# Reading a minibinder's interface with a Nocardia DUF6879 protein

The binder covers a mixed surface on the DUF6879 domain-containing protein from Nocardia. Strands and a neighbouring helix present hydrophobic side chains, while the N-terminus and nearby loops add further nonpolar residues, charges and exposed backbone.

Target sequence: MSVQFRPNLEILAESQHEAFHLEVRDSYGVPSEDEPFQRFLNNEPFDYREWFRGWSGFVQELTARGVSFKRVRVITVPHSDYQRWSLVMAAFNVEAGEDIRYLPRHLAGDTPPDDWWLIDNKTVVFNLADKDGRSVGGSAVTTDHEIVSYCQSVRDRLWVLATPYPDYIRVTSQ

Starting design, a helical minibinder of 63 residues: MTEQERQDEALAELMDASDDPEEFYEKAKKLPNFDEEKFRALARVFMGATDDKLDAIIARINR

The predicted pose of the binder on its target:
């Protein structure tokens, strides 16, 4: 098995056809999210669009050149505060052209314990994290056929089960 | 190349040279500035280890 460490954004920027992201955690320890999330919790004003512009601009550049940018998010119901905030933020991802779908954990069956990207059906990128979702540094990249085939099977199963963002927020907002 | 990049490459090489998570741990723990959480993440995603199995390995080897 051959594994390389490469910057995540470099690999994603190389996408030609599809970048698929699996997210299986209810929360992540991302320090840059601390302030906007705290403002959300306190119902305080915050310019989320401007804060998120770096990522949404990156996504928009990929989708504008025809890359299919997809995500399945496996989440626990009822939603945590972090998940409620992430649903607000996802509007900007969708605006940038990302196809995000949501799958309640109790409907997902067995899921991988870690998040990953499957790029162009041939490259898997793991964003290494601890049990709390906090980054432990590095993006580990592999093209190992067995790992790629497994991730493809997971993507295909979960994509069919998951609910697109516009439908999901309509149902859960009731 | 930064020290973190060298350490990441060393971990990847030891993982690739190991047949299972126990062998991987025995080698990786000897690295300077060994990062147990990164070891756990690699063993989990590339070797199929569970947290319970890794806990047992680490406890056994460090007794």
């Amino acid at each position: 098995m051959s594994v390389q460490f490469r910057p995540n954004l470099e690999i994603l920027a190389e996408s030609q056809h599809e970048a698929f992201h699996l997210e299986v955690r209810d929360s992540y320890g991302v320090p840059s999210e601390d302030e906007p999330f705290q403002r959300f919790l306190n119902n305080e004003p915050f310019d989320y669009r401007e804060w998120f512009r770096g990522w949404s601009g990156f996504v928009q550049e990929l989708t504008a050149r025809g890359v299919s940018f997809k995500r399945v998010r496996v989440i626990t119901v009822p939603h945590s505060d972090y998940q409620r905030w992430s649903l607000v933020m996802a509007a900007f991802n969708v605006e940038a052209g990302e196809d995000i779908r949501y799958l309640p954990r109790h409907l997902a069956g067995d899921t991988p314990p870690d998040d990953w990207w499957l790029i162009d059906n041939k490259t898997v990128v793991f964003n290494l994290a601890d049990k709390d979702g906090r980054s432990v540094g590095g993006s580990a990249v592999t093209t190992d056929h067995e790992i790629v085939s497994y991730c493809q099977s997971v993507r295909d199963r979960l994509w069919v089960l998951a609910t697109p963002y516009p439908d999901y927020i309509r149902v859960t907002s009731q | 190349m930064t020290e973190q990049e060298r350490q990441d490459e060393a971990l990847a090489e030891l993982m690739d040279a190991s047949d299972d998570p126990e062998e991987f741990y025995e080698k990786a723990k000897k690295l300077p500035n060994f990062d147990e959480e990164k070891f756990r993440a690699l063993a989990r995603v590339f070797m199929g280890a569970t947290d319970d199995k890794l806990d047992a390995i680490i406890a056994r080897i460090n007794r």

All structures and binding changes here are computed rather than measured, and reflect how a predictive model judges each variant's interface. Each variant is built on the best design so far, called the reference, and compared with it.

## Helix 3 and the target's strands and loops

The first variant changes binder Arg44 to Lys. This helix 3 arginine forms a salt bridge with target Asp114 and a hydrogen bond to the backbone of Ala129, while lying near the target's similarly charged Arg25. The edit is predicted to weaken binding, so the starting design remains the reference. No reliable bound structure emerges. Since lysine keeps the charge, arginine's reach and its broad, hydrogen-bonding guanidinium group probably matter.

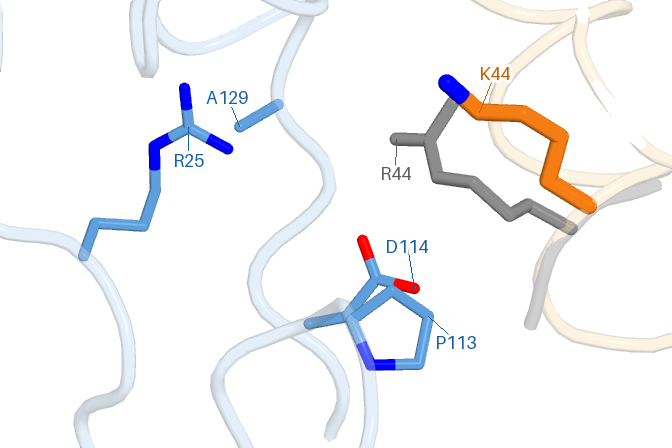
Binder Arg44 to Lys, with the old side chain gray, the new one orange, and target Arg25, Pro113, Asp114 and Ala129 blue. In every panel, a dashed line is a polar contact in that particular model; the text follows the consensus of the predictions, so the two can differ.

Next, binder Asp16 to Leu is paired with Leu42 to Pro. Asp16, on helix 1, hydrogen bonds to the backbone of target Met1, and Leu42 rests against target Phe5 and Leu128. This variant is a far poorer predicted binder, and its placement on the target is uncertain. Proline lacks the backbone hydrogen that a helix relies on, which makes it a natural suspect, but neither edit is tested alone.

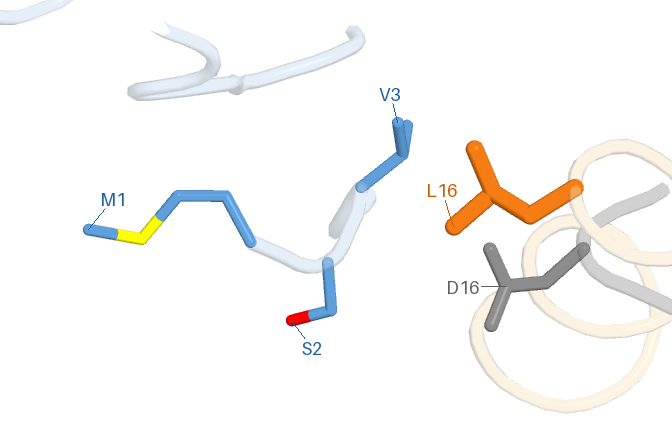
Binder Asp16 to Leu beside target Met1, Ser2 and Val3.

Another variant combines binder Glu36 to Arg with Phe46 to Ile. Glu36 has no consistent partner on the target, whereas Phe46 meets target Met1, Val3, Phe126, Ala140, Thr142 and Ile147. The pair is predicted to strengthen binding greatly, and both edits enter the reference.

Arg36 also makes no lasting contact, and Ile46 keeps the old partners except Ala140. Elsewhere, binder Lys38 gains contact with target Phe5, and binder Arg44 settles against target Asp114. A smaller side chain at position 46 may let the helix seat better, although the gain cannot be assigned to either edit.

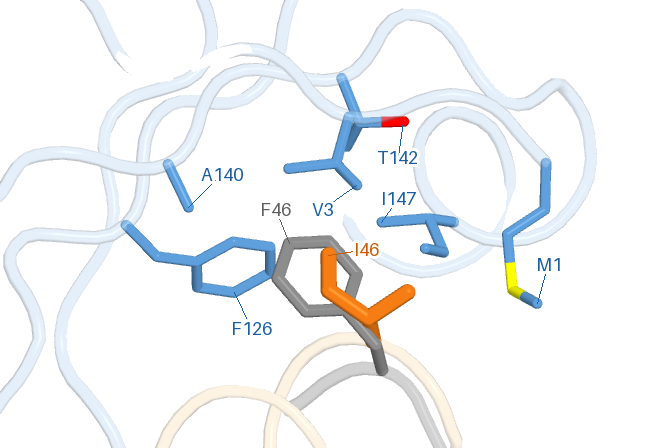
Binder Phe46 to Ile among target Met1, Val3, Phe126, Ala140, Thr142 and Ile147.

Binder Lys38 to Phe and Leu42 to Phe come next, together. Both original residues touch target Phe5 and Leu128. Lys38 also lies along target Val136 and Gly137, hydrogen bonding to the glycine's backbone. The edits are predicted to destabilize the complex severely and are dropped. There is no dependable structure to inspect, but the rings may be too bulky for this shared patch.

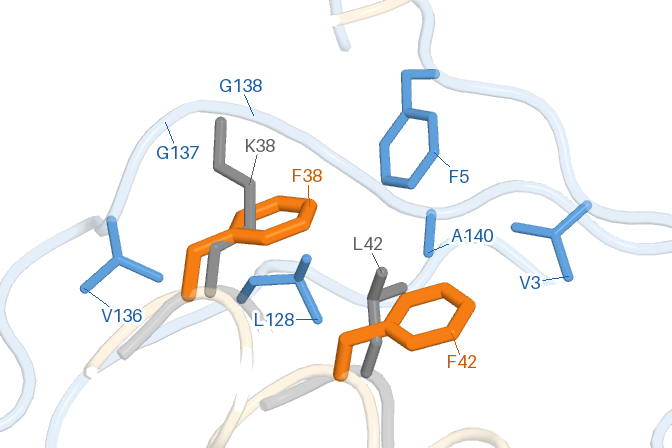
Binder Lys38 to Phe and Leu42 to Phe near target Phe5, Leu128, Val136 and Gly137.

The following variant makes Lys38 to Phe alone, replacing the same binder lysine beside target Phe5, Leu128, Val136 and Gly137. It too is a much poorer predicted binder, with no clear binding position. This edit is therefore enough for a large loss, and the effect of Phe42 remains unknown. A rigid ring may be unable to follow the loop as a flexible chain can, and it cannot supply lysine's side-chain hydrogen bond.

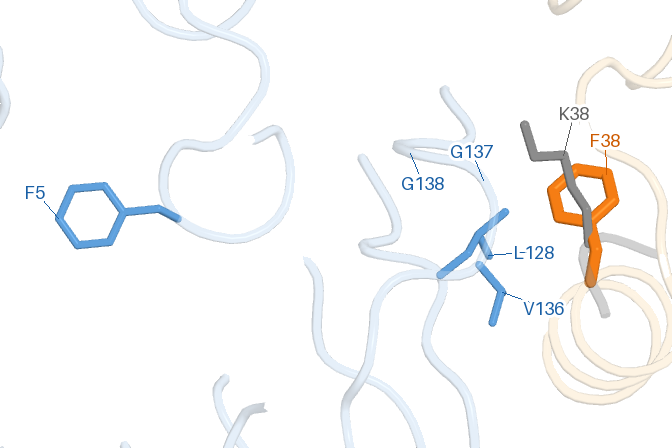
Binder Lys38 to Phe with target Phe5, Leu128, Val136, Gly137 and Gly138.

Binder Asp16 to Met is then combined with Arg44 to Phe. In this reference Asp16 only grazes target Met1 and Ser2, while Arg44 holds target Asp114 and the Ala129 backbone. Binding is predicted to weaken sharply, and the new contacts cannot be trusted. Losing arginine's polar interactions would fit the earlier lysine result, though Met16 may contribute.

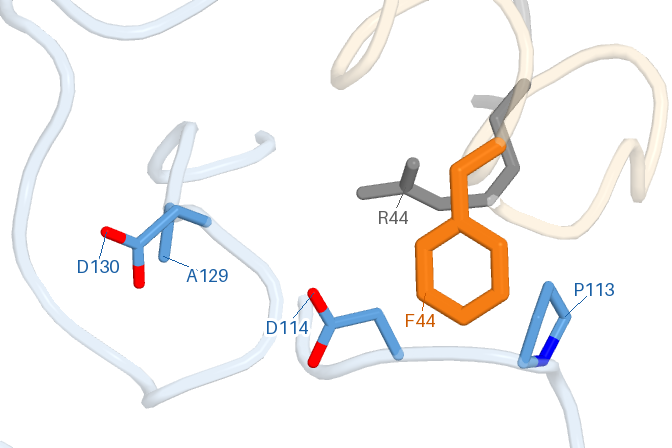
Binder Arg44 to Phe beside target Pro113, Asp114, Ala129 and Asp130.

A related variant pairs binder Arg44 to Tyr with Met47 to Val. Met47 brushes target Met1, and Arg44 again starts out bonded to target Asp114 and Ala129. The result is a far poorer predicted binder that cannot be placed reliably, so the reference stands. Tyrosine can donate a hydrogen bond but has no positive charge for the aspartate. That is a plausible cause, although it is not separated from the effect of Val47.

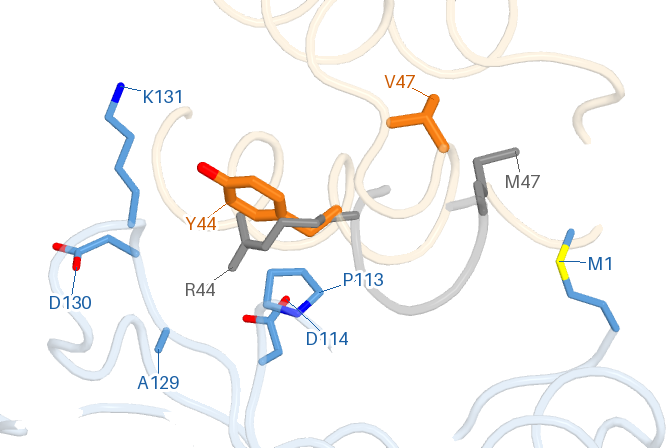
Binder Arg44 to Tyr and Met47 to Val, laid onto the earlier design's pose, near target Met1, Asp114 and Ala129.

## The hydrophobic patch around target Phe126

Binder Val45 sits against target Asp114 and Phe126. Changing Val45 to Trp is predicted to destabilize the complex greatly, and the edit is not kept.

The tryptophan nevertheless retains both partners, hydrogen bonds to Asp114 and reaches target Trp116, Ile147 and Cys151. Helix 1 gains contacts with target Met1 and Ser2, but binder Ala12 and Lys38 lose target Phe5, and binder Met15 loses target Val3. Accommodating the large indole may displace the rest of the binder. A side chain with more contacts does not necessarily make a better interface.

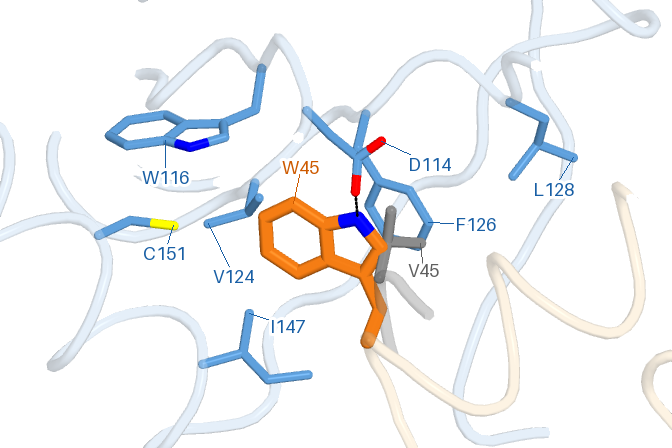
Binder Val45 to Trp among target Asp114, Trp116, Phe126, Ile147 and Cys151.

The next variant changes Val45 to Phe, starting from the same contacts with target Asp114 and Phe126. It is a better predicted binder and becomes the reference.

Phe45 keeps those partners and adds target Trp116 and Val124, while binder Asp16 meets target Met1 and hydrogen bonds to Ser2. Binder Ala12 and Lys38 again loosen from target Phe5, and Lys38 gives up its hydrogen bond to Gly137, but binder Met15 stays on target Val3. Phenylalanine seems large enough to fill space that valine leaves empty, without the crowding suspected for tryptophan.

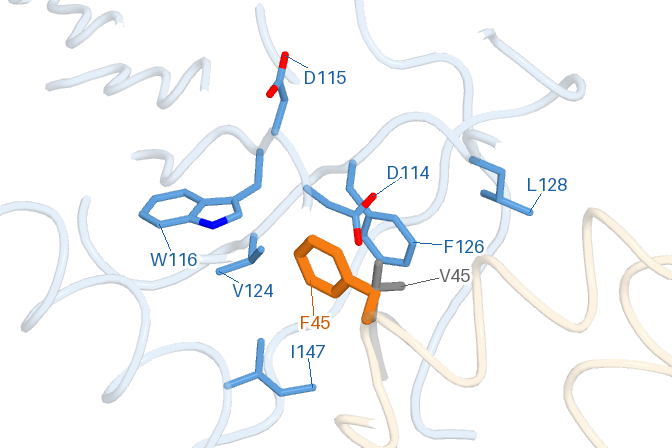
Binder Val45 to Phe among target Asp114, Trp116, Val124 and Phe126.

## The charged loops at target Lys131 and Asp114

On helix 4, binder Asp55 forms a salt bridge with target Lys131. The edit Asp55 to His is predicted to weaken binding greatly, and it leaves the bound arrangement unresolved. Histidine is mostly uncharged at neutral pH, so it is probably a poor substitute for a carboxylate facing lysine.

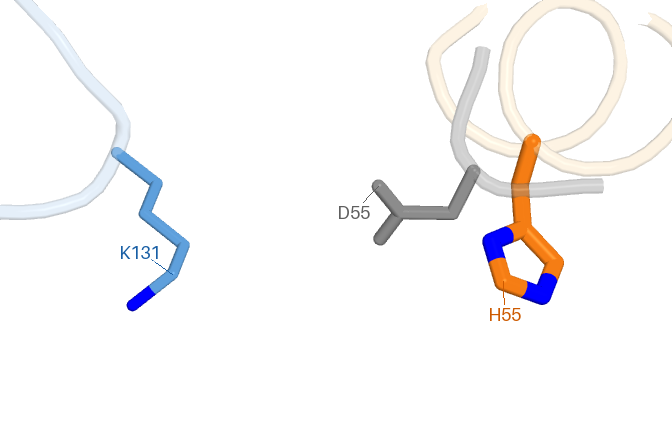
Binder Asp55 to His beside target Lys131.

Binder Asp8 to Met and Arg44 to Leu are tried together. Asp8 lies against target Phe5. Arg44 now touches target Pro113 in addition to its bonds with Asp114 and Ala129. A large destabilization of the complex is predicted, with no trustworthy structure. Leucine can make neither of arginine's polar interactions, which fits the other losses at position 44, but Met8 could share the responsibility.

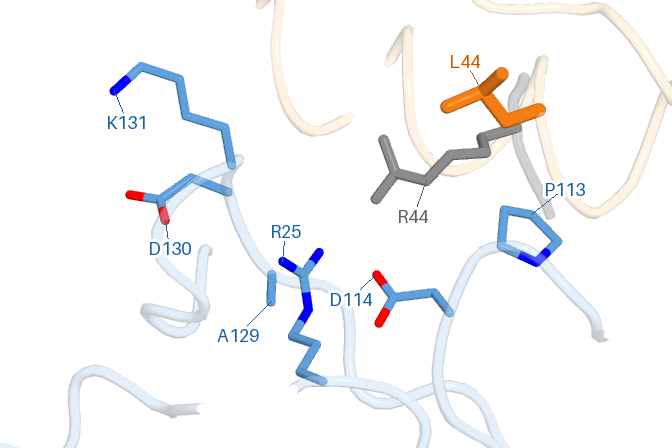
Binder Arg44 to Leu near target Arg25, Pro113, Asp114 and Ala129.

Binder Arg40 makes only glancing contact with target Lys131. Changing Arg40 to Lys gives a poorer predicted binder, and the reference is again unchanged. Lys40 has no regular target partner. Although binder Lys38 gains contact with target Val136, binder Asp51 and Asp55 both lose their hold on Lys131. Arginine may therefore act indirectly, helping to arrange these acidic residues around the target lysine.

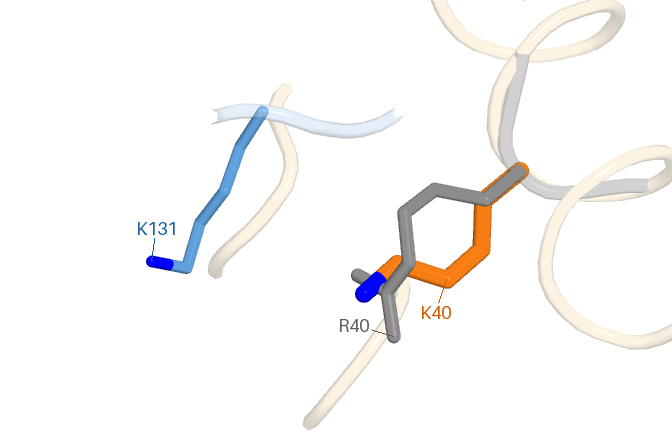
Binder Arg40 to Lys near target Lys131.

## Along binder helices 1 and 3

The next variant combines binder Lys38 to Ile with Phe45 to Val. Lys38 currently touches target Leu128 and Gly137, and Phe45 contacts target Asp114, Trp116, Val124 and Phe126. Together the edits are predicted to weaken binding, and neither is kept.

Ile38 lies against target Val136 and Gly137. Val45 no longer reaches Trp116 or Val124, and binder Leu42 loses target Phe126. The earlier preference for phenylalanine over valine could account for the decline, so isoleucine's own effect is unclear.

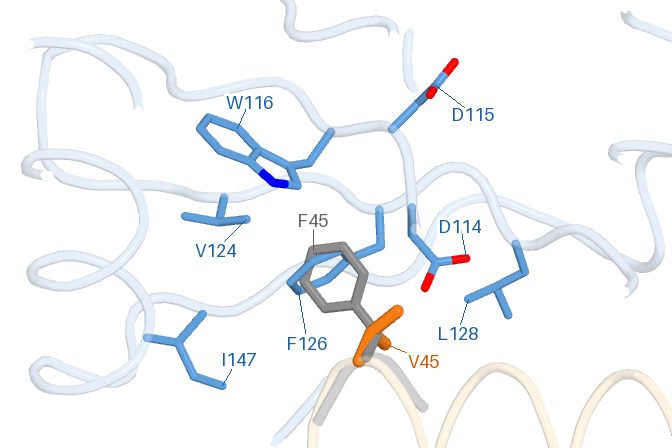
Binder Phe45 to Val among target Asp114, Trp116, Val124 and Phe126.

On helix 1, binder Ala12 lightly touches target Met1, Val3 and Phe5. Ala12 to Phe yields a much poorer predicted binder whose position on the target is poorly defined. Light contact need not mean spare room: the helix probably passes too close to the target here to admit a ring.

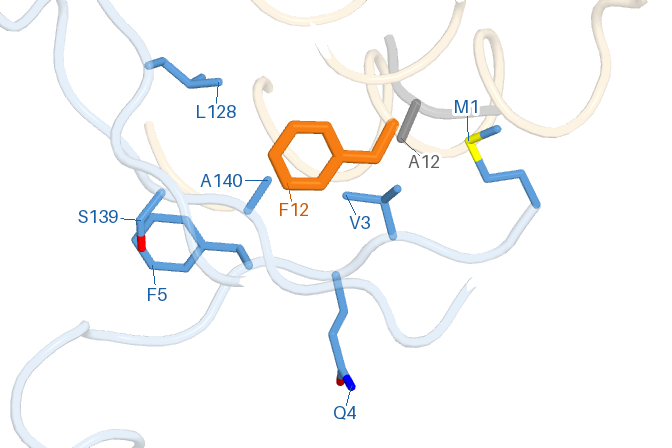
Binder Ala12 to Phe near target Met1, Val3, Phe5 and Leu128.

Back on helix 3, binder Phe39 makes no sustained contact with the target. Phe39 to Trp is predicted to stabilize the complex, and this variant becomes the reference. Trp39 has no consistent target partner either, so the contacts do not explain the gain. Better packing within the binder is one untested possibility.

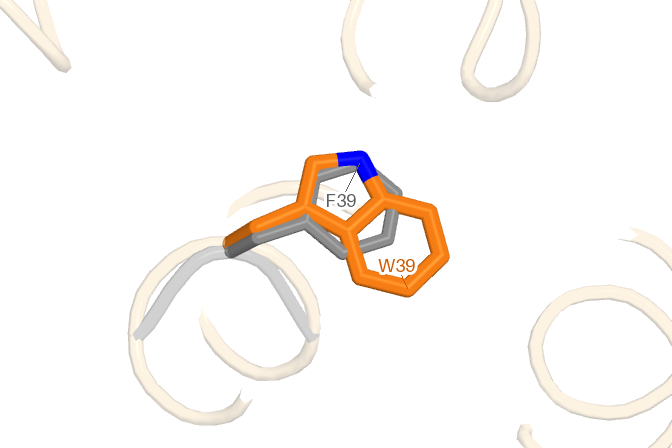
Binder Phe39 to Trp, with no target residue close enough to be drawn.

## Helices 3 and 4 beside target Lys131

In this reference, binder Arg40 rests against target Lys131 despite their like charges. Changing Arg40 to Ala is predicted to weaken binding, so arginine stays.

Ala40 loses that contact, and the salt bridge from binder Asp55 to Lys131 disappears. Binder Arg44 gains a hydrogen bond to the backbone of target Asp130 but fits less closely against Pro113 and Asp114. Binder Leu42 gains target Leu128, while binder Glu37 approaches the similarly charged Asp130. Both replacements of Arg40 lose the Asp55 bridge, which supports an organizing role for this arginine.

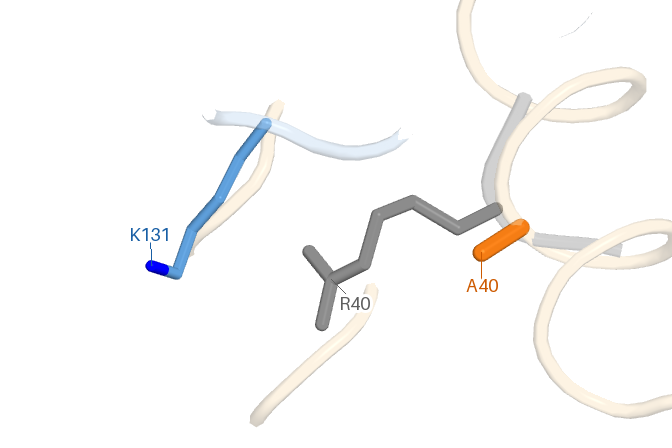
Binder Arg40 to Ala near target Lys131.

Binder Asp51, on helix 4, also lies against target Lys131. Asp51 to Leu is predicted to destabilize the complex strongly. Leu51 only skims the lysine, which also loses its salt bridge with binder Asp55 and its proximity to Arg40. New contacts from binder Asp16 to target Ser2 and from binder Lys38 to target Val136 do not compensate. The aspartate likely helps keep Lys131 in an acidic setting that leucine cannot provide.

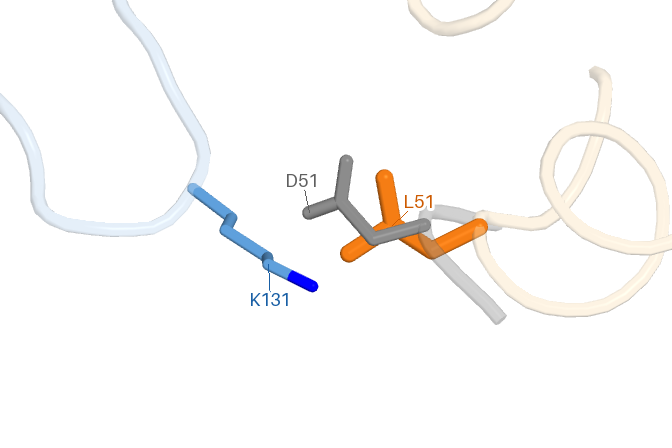
Binder Asp51 to Leu beside target Lys131.

## The whole interface

The best design overall carries Glu36 to Arg, Phe39 to Trp, Val45 to Phe and Phe46 to Ile. It is a far better predicted binder than the start, and its interface is modelled with confidence.

Final sequence: MTEQERQDEALAELMDASDDPEEFYEKAKKLPNFDREKWRALARFIMGATDDKLDAIIARINR

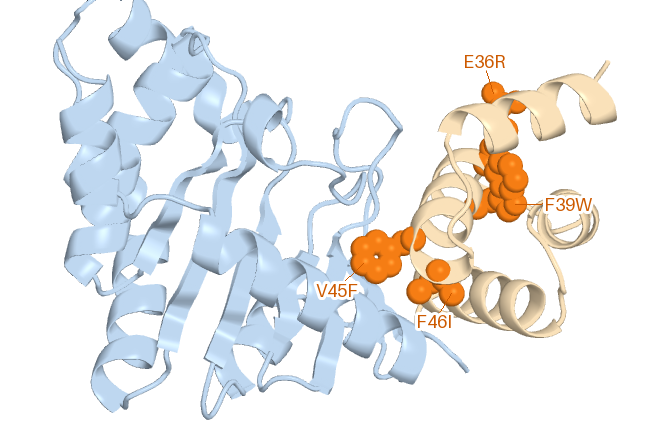
The final complex, with the target pale blue, the binder pale orange, and side chains that differ from the start as orange spheres.

Against this target, the predictions favor a helix 3 with carefully sized hydrophobic side chains. Binder position 45 does best with phenylalanine, rather than valine or tryptophan, against target Trp116, Val124 and Phe126. Binder Ala41, Leu42 and Ile46 extend that nonpolar face, although Ile46 is supported only in combination with Arg36. Trp39 is favored without consistent target contact. Helix 1 covers the target's N-terminal stretch, where binder Asp16 hydrogen bonds to target Ser2 and a small residue appears to suit binder position 12.

At the loops, the predictions favor specific polar partners: binder Arg44 for target Asp114 and the Ala129 backbone, and binder Asp51 and Asp55, with Arg40 alongside, for target Lys131. They argue against phenylalanine at binder positions 12 and 38, against removing either of those helix 4 aspartates and, less directly, against proline within helix 3. They also disfavor lysine in place of Arg40 or Arg44, where keeping the charge alone is not enough.